# Reading a minibinder interface on an HTH-type transcriptional regulator

The binder covers a patch of strands and loops on an HTH-type transcriptional regulator from Alphaproteobacteria, and also reaches its lysine-rich tail.

Target: MPTDRSHAEALADIAVLFGLSRPAGQCFASIWRAAQPPCADDLVQTLGLSRSNVSTALKELREWGLIATARRLGDRKDYFTAPPDLWETVRMLAAGQARRRLRPILDRIQSEGAEPTDPRAADLRAVLRKVAQTLEELAALDIAALGAVMGEEPSHPPKKNKKKKKKGAGG

Starting binder, 74 residues: MREITKKEAEKLILESGDTSLELPYHQFVAYGRDPEDEEDEDEDDEIVTEALYNFLKKYYSGTNYIDKFLKLVQ

All structures and binding effects here are calculated, and only experiments could confirm them. Each candidate is compared with the parent sequence, the best design so far. Changes are always in the binder.

## Q27->H and Y60->W

Q27, in helix 2, hydrogen-bonds to the target's A82 backbone and rests against P84; loop residue Y60 has no stable contact. What happens with histidine and tryptophan?

Result: The candidate is a poorer predicted binder, with no reliable placement. Histidine may not reproduce glutamine's hydrogen bond, though either change could be responsible.

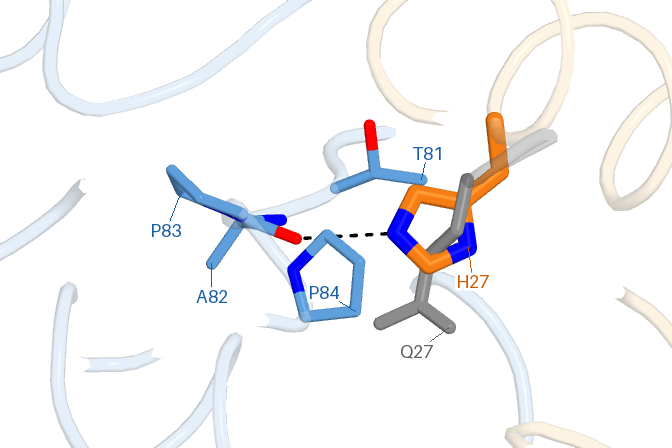
Q27->H beside target T81 to P84, with old side chains gray, new ones orange and target residues blue. Only one of the repeated predictions is pictured each time, with dashes for its possible hydrogen bonds; a bond that most other predictions lack is treated as absent in the text.

## D37->E and Y60->T

Neither loop residue holds a steady target contact. Does changing them matter?

Result: The calculation strongly disfavors the pair and finds no convincing binding mode. The contacts do not explain why.

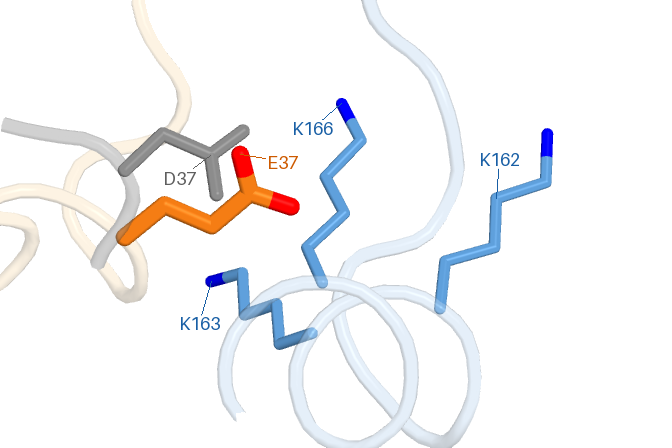
D37->E with target K162, K163 and K166.

## Q27->M

How does methionine alone compare with the glutamine that bonds to the target's A82 backbone?

Result: It is predicted to be very damaging, leaving the binder's position uncertain. Methionine is similar in size but has no amide, suggesting that the hydrogen bond matters.

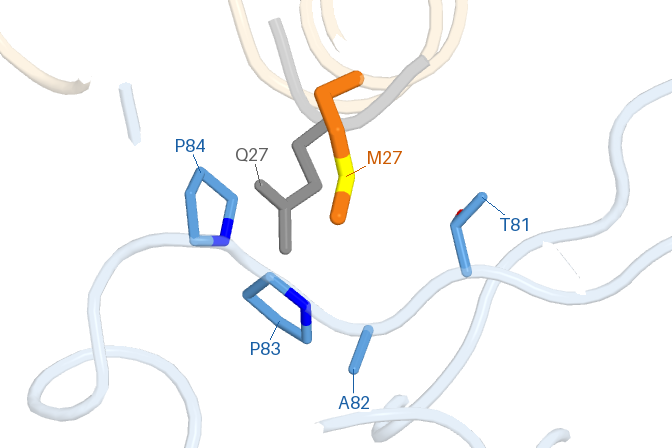
Q27->M with target T81 to P84.

## L14->W and Q27->W

L14, in helix 1, grazes target R72 and L73, while Q27 meets A82 and P84. What do two tryptophans do?

Result: The modelled interface deteriorates sharply, and no trustworthy arrangement emerges. Losing the amide is again a plausible cause, but added bulk at either site could contribute.

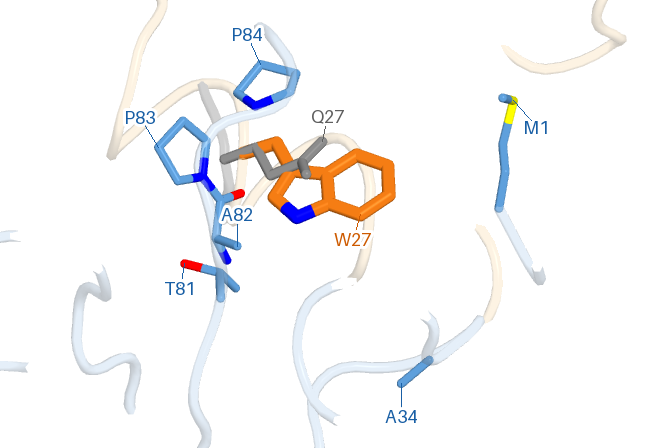
Q27->W with target A34 and T81 to P84.

## T19->L and Y31->L

Loop residue T19 makes a backbone hydrogen bond with target Q36. Y31, in helix 2, bonds to the target backbone at A68 and T81 and lies against A68 and A82 to P84. How do leucines fare?

Result: This is a much poorer predicted binder, without a dependable placement. Leucine may cover too little of the ring's site, although T19->L is not tested separately.

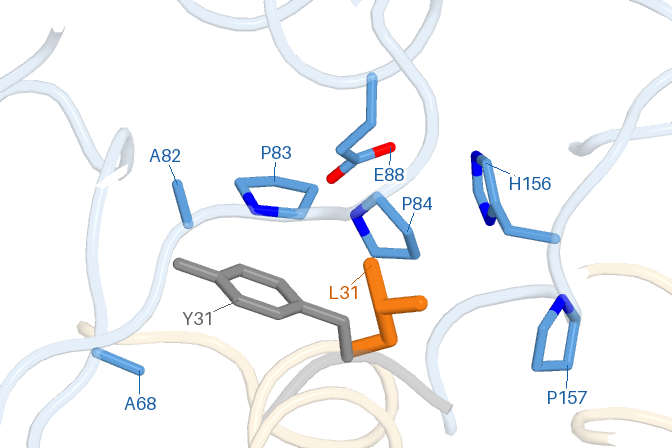
Y31->L with target A68 and A82 to P84.

## E10->A and Q27->M

E10, in helix 1, only brushes target R71. What follows when it shrinks and methionine replaces Q27, the partner of target A82?

Result: Affinity is expected to fall steeply, and the binding mode is unresolved. Q27->M does this alone, so little is learned about E10.

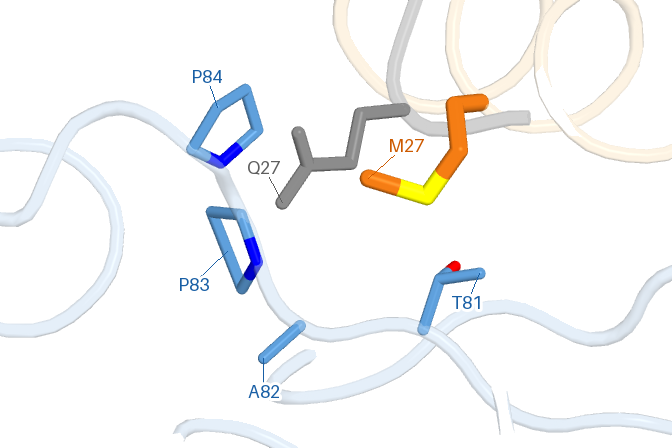
Q27->M beside target T81 to P84.

## E36->R and E41->P

In the binder's acidic loop, E36 touches target K163 and E41 has no regular partner. What do a charge reversal and a proline do?

Result: They are predicted to be tolerated, with about the same outcome, and the parent sequence stays. The binder shifts, R36 lies against target K159 despite their like charges, and P41 stays uninvolved. Tail flexibility may absorb the change.

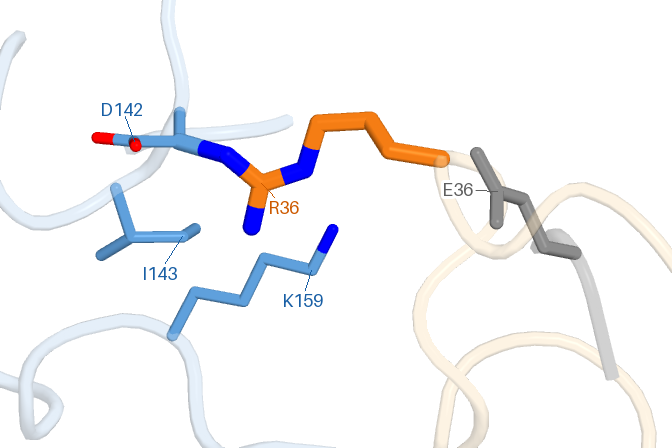
E36->R with target D142, I143 and K159.

## L23->W and Y31->F

L23, in helix 2, rests on target P37, and Y31 bonds to the A68 and T81 backbone. What if one grows and the other loses its hydroxyl?

Result: The pair is heavily disfavored by the calculation, which cannot place the binder confidently. Crowding near P37, lost hydrogen bonds, or both may be responsible.

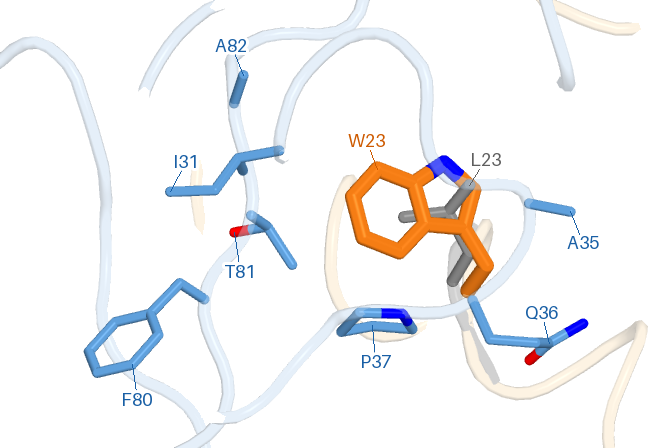
L23->W with target A35, Q36 and P37.

## Y31->W and D40->E

Y31 combines backbone hydrogen bonds with packing around target P83 and P84; loop residue D40 has no lasting contact. How do tryptophan and glutamate compare?

Result: The modelled interface improves, and both changes enter the parent sequence. W31 gives up tyrosine's backbone bonds but extends its packing to target I67 and T81, while E40 remains uninvolved. The broader ring probably explains the gain.

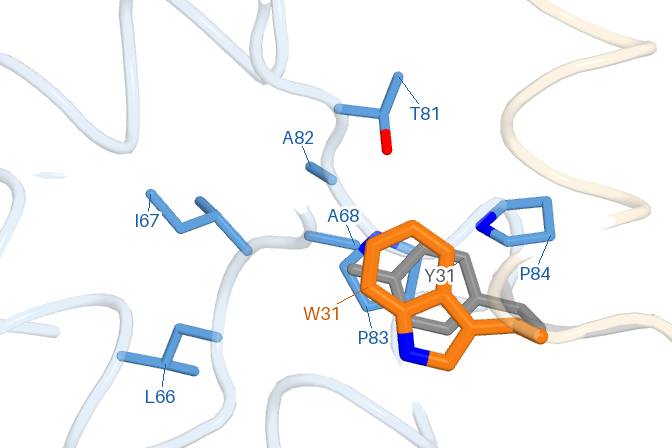
Y31->W with target L66 to A68 and T81 to P84.

## E22->L and W31->Y

E22, in helix 2, forms a salt bridge with target R72, and W31 spans I67, A68 and T81 to P84. What happens with leucine and a return to tyrosine?

Result: The combination is predicted to be severely damaging, with no credible placement. Tyrosine is compatible with the starting interface, so the lost salt bridge is a likely contributor.

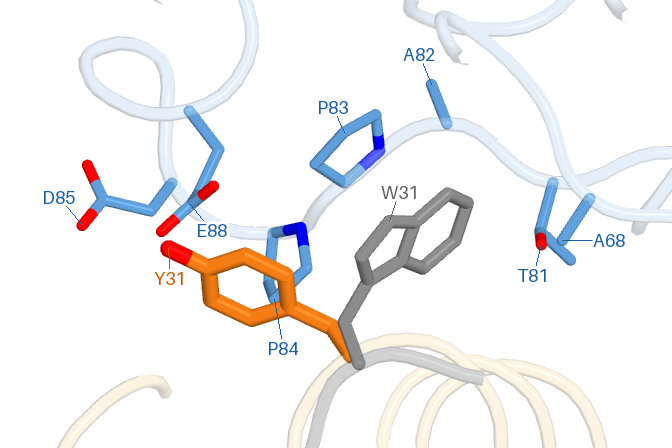
W31->Y with target A68 and T81 to P84.

## H26->Y

H26, in helix 2, sits against the target's strand residue A70. What does a larger ring do?

Result: It is expected to enhance affinity and is carried forward. Y26 keeps A70 and adds target R72, while binder Q27 gains contact with T81. Tyrosine plausibly suits both alanine's methyl group and arginine's long side chain.

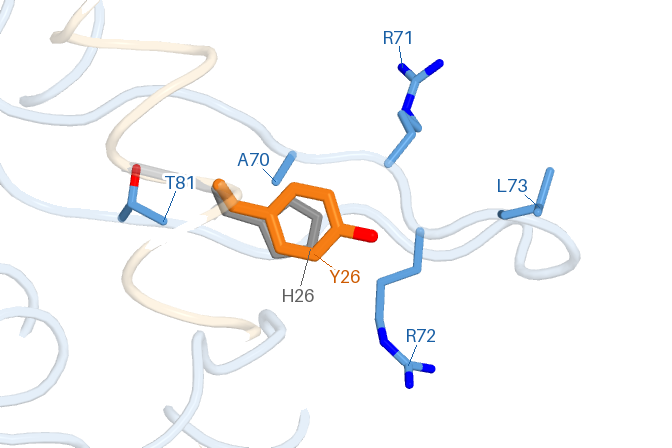
H26->Y with target A70 to L73 and T81.

## L23->I and E39->I

L23 touches target P37, while loop residue E39 currently has no steady partner. How do isoleucines fare?

Result: The calculation disfavors them. I23 adds target A35 and Q36, and I39 finds no partner, but the binder shifts and T19 loses its backbone bond to target Q36. Branching nearer the backbone may disturb the fit despite the added contacts.

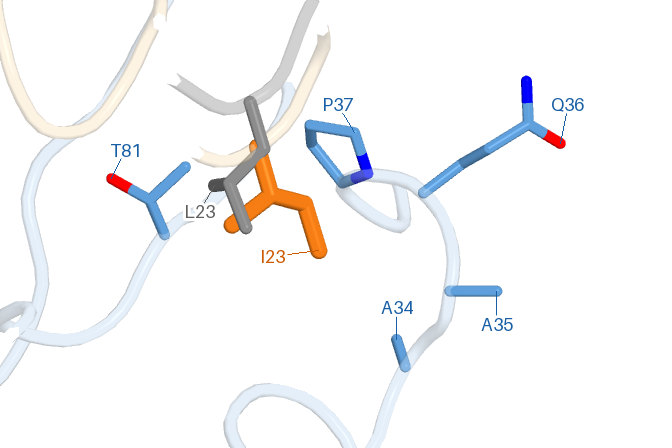
L23->I with target A34 to P37 and T81.

## E22->Y and Y26->F

E22 pairs with target R72, and Y26 lies on A70 and R72. What follows from removing the charge and the hydroxyl, respectively?

Result: The candidate is a poorer predicted binder. Y22 only skims target Q36 and P37, and F26 adds P37. The binder moves, losing the salt bridge and T19's backbone bond, which may outweigh the new packing.

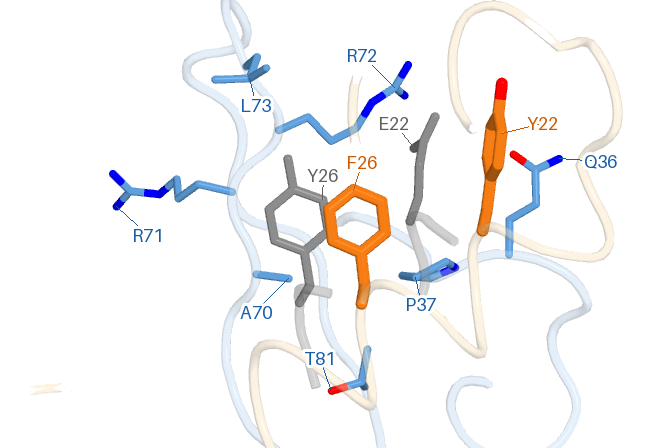
E22->Y and Y26->F with target Q36, P37, A70 and R72.

## K6->L and E46->I

Neither K6, in helix 1, nor loop residue E46 keeps a target contact. What do hydrophobic replacements do?

Result: They are predicted to be advantageous, and both join the parent sequence. L6 has no stable contact and I46 just brushes target K164 to K166, but the binder shifts and its D42 gains a salt bridge with K166. The benefit may be indirect and cannot be assigned to either change.

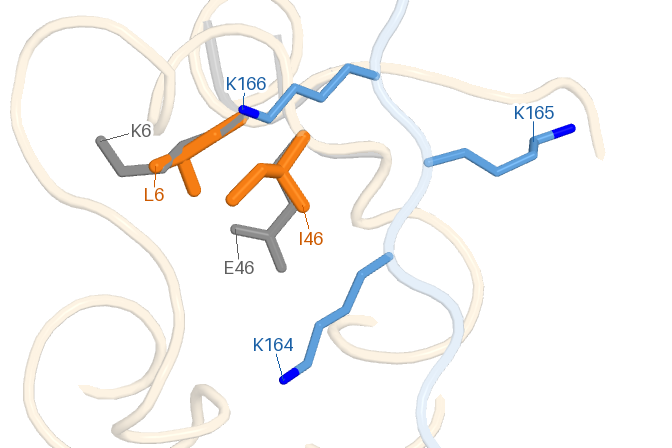
The K6->L and E46->I candidate near target K164 to K166.

## E8->R and Y26->F

E8, in helix 1, forms a salt bridge with target K167; Y26 covers A70 and R72. How do arginine and phenylalanine compare?

Result: The pair is expected to reduce affinity. F26 adds target P37 and R71, but R8 has no steady partner. The shifted binder also loses its D42 bridge to K166 and E10 bond to the L73 backbone. Arginine probably suits the positive tail poorly, though Y26->F may share responsibility.

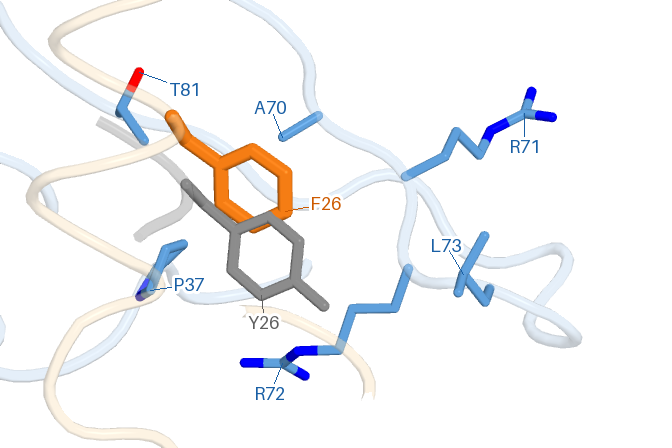
Y26->F with target P37 and A70 to L73.

## W31->N and Y59->E

W31 covers target L66 to A68 and A82 to P84 and now hydrogen-bonds to T81. Y59, in helix 3, touches P84 and D85. Can polar side chains substitute?

Result: The modelled interface deteriorates greatly, leaving no reliable arrangement. Both rings around target P84 disappear, and E59 might also repel D85.

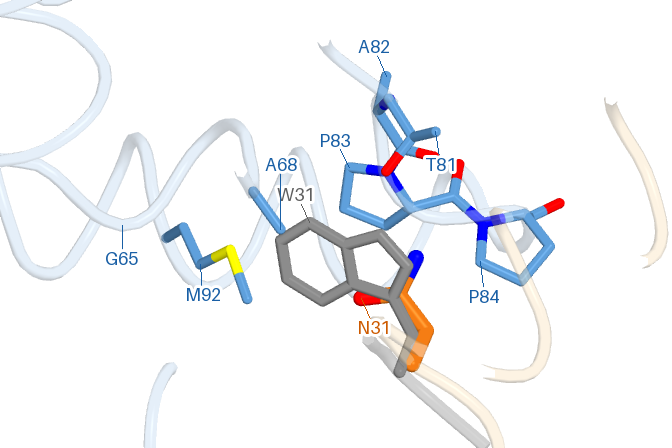
W31->N with target A68 and T81 to P84.

## What the predictions favor

The best design carries K6->L, H26->Y, Y31->W, D40->E and E46->I. It is a far better predicted binder than the start, with a confidently modelled interface.

Final binder: MREITLKEAEKLILESGDTSLELPYYQFVAWGRDPEDEEEEDEDDIIVTEALYNFLKKYYSGTNYIDKFLKLVQ

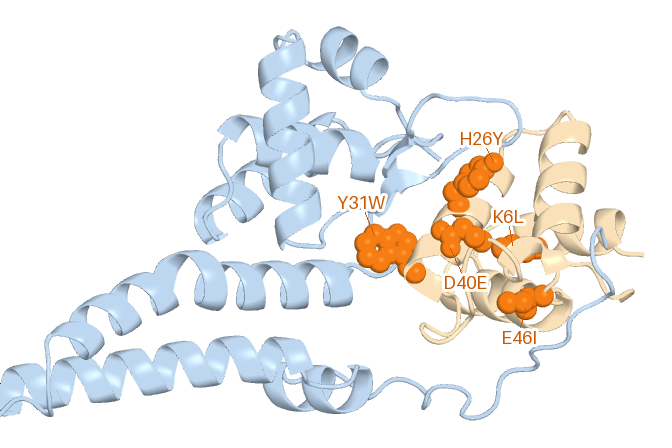
The final complex, with the target pale blue, the binder pale orange and changed side chains as orange spheres.

Helix 2 carries the core. The predictions favor a broad aromatic at binder position 31, glutamine at 27 for the target's A82 backbone, tyrosine at 26 over A70 and R72, leucine at 23 against P37, and an acid at 22 for R72. Binder F55 and Y59 also cover target P84, while T19 bonds to Q36. The binder's acidic E3, E8, D37 and D42 pair with tail lysines, although those partnerships vary between models.

The calculations argue against replacing Q27, shrinking W31 or removing the charges at E22 and E8, with only Q27 tested alone. Extra packing is not enough in these models when hydrogen bonds and salt bridges are lost with it.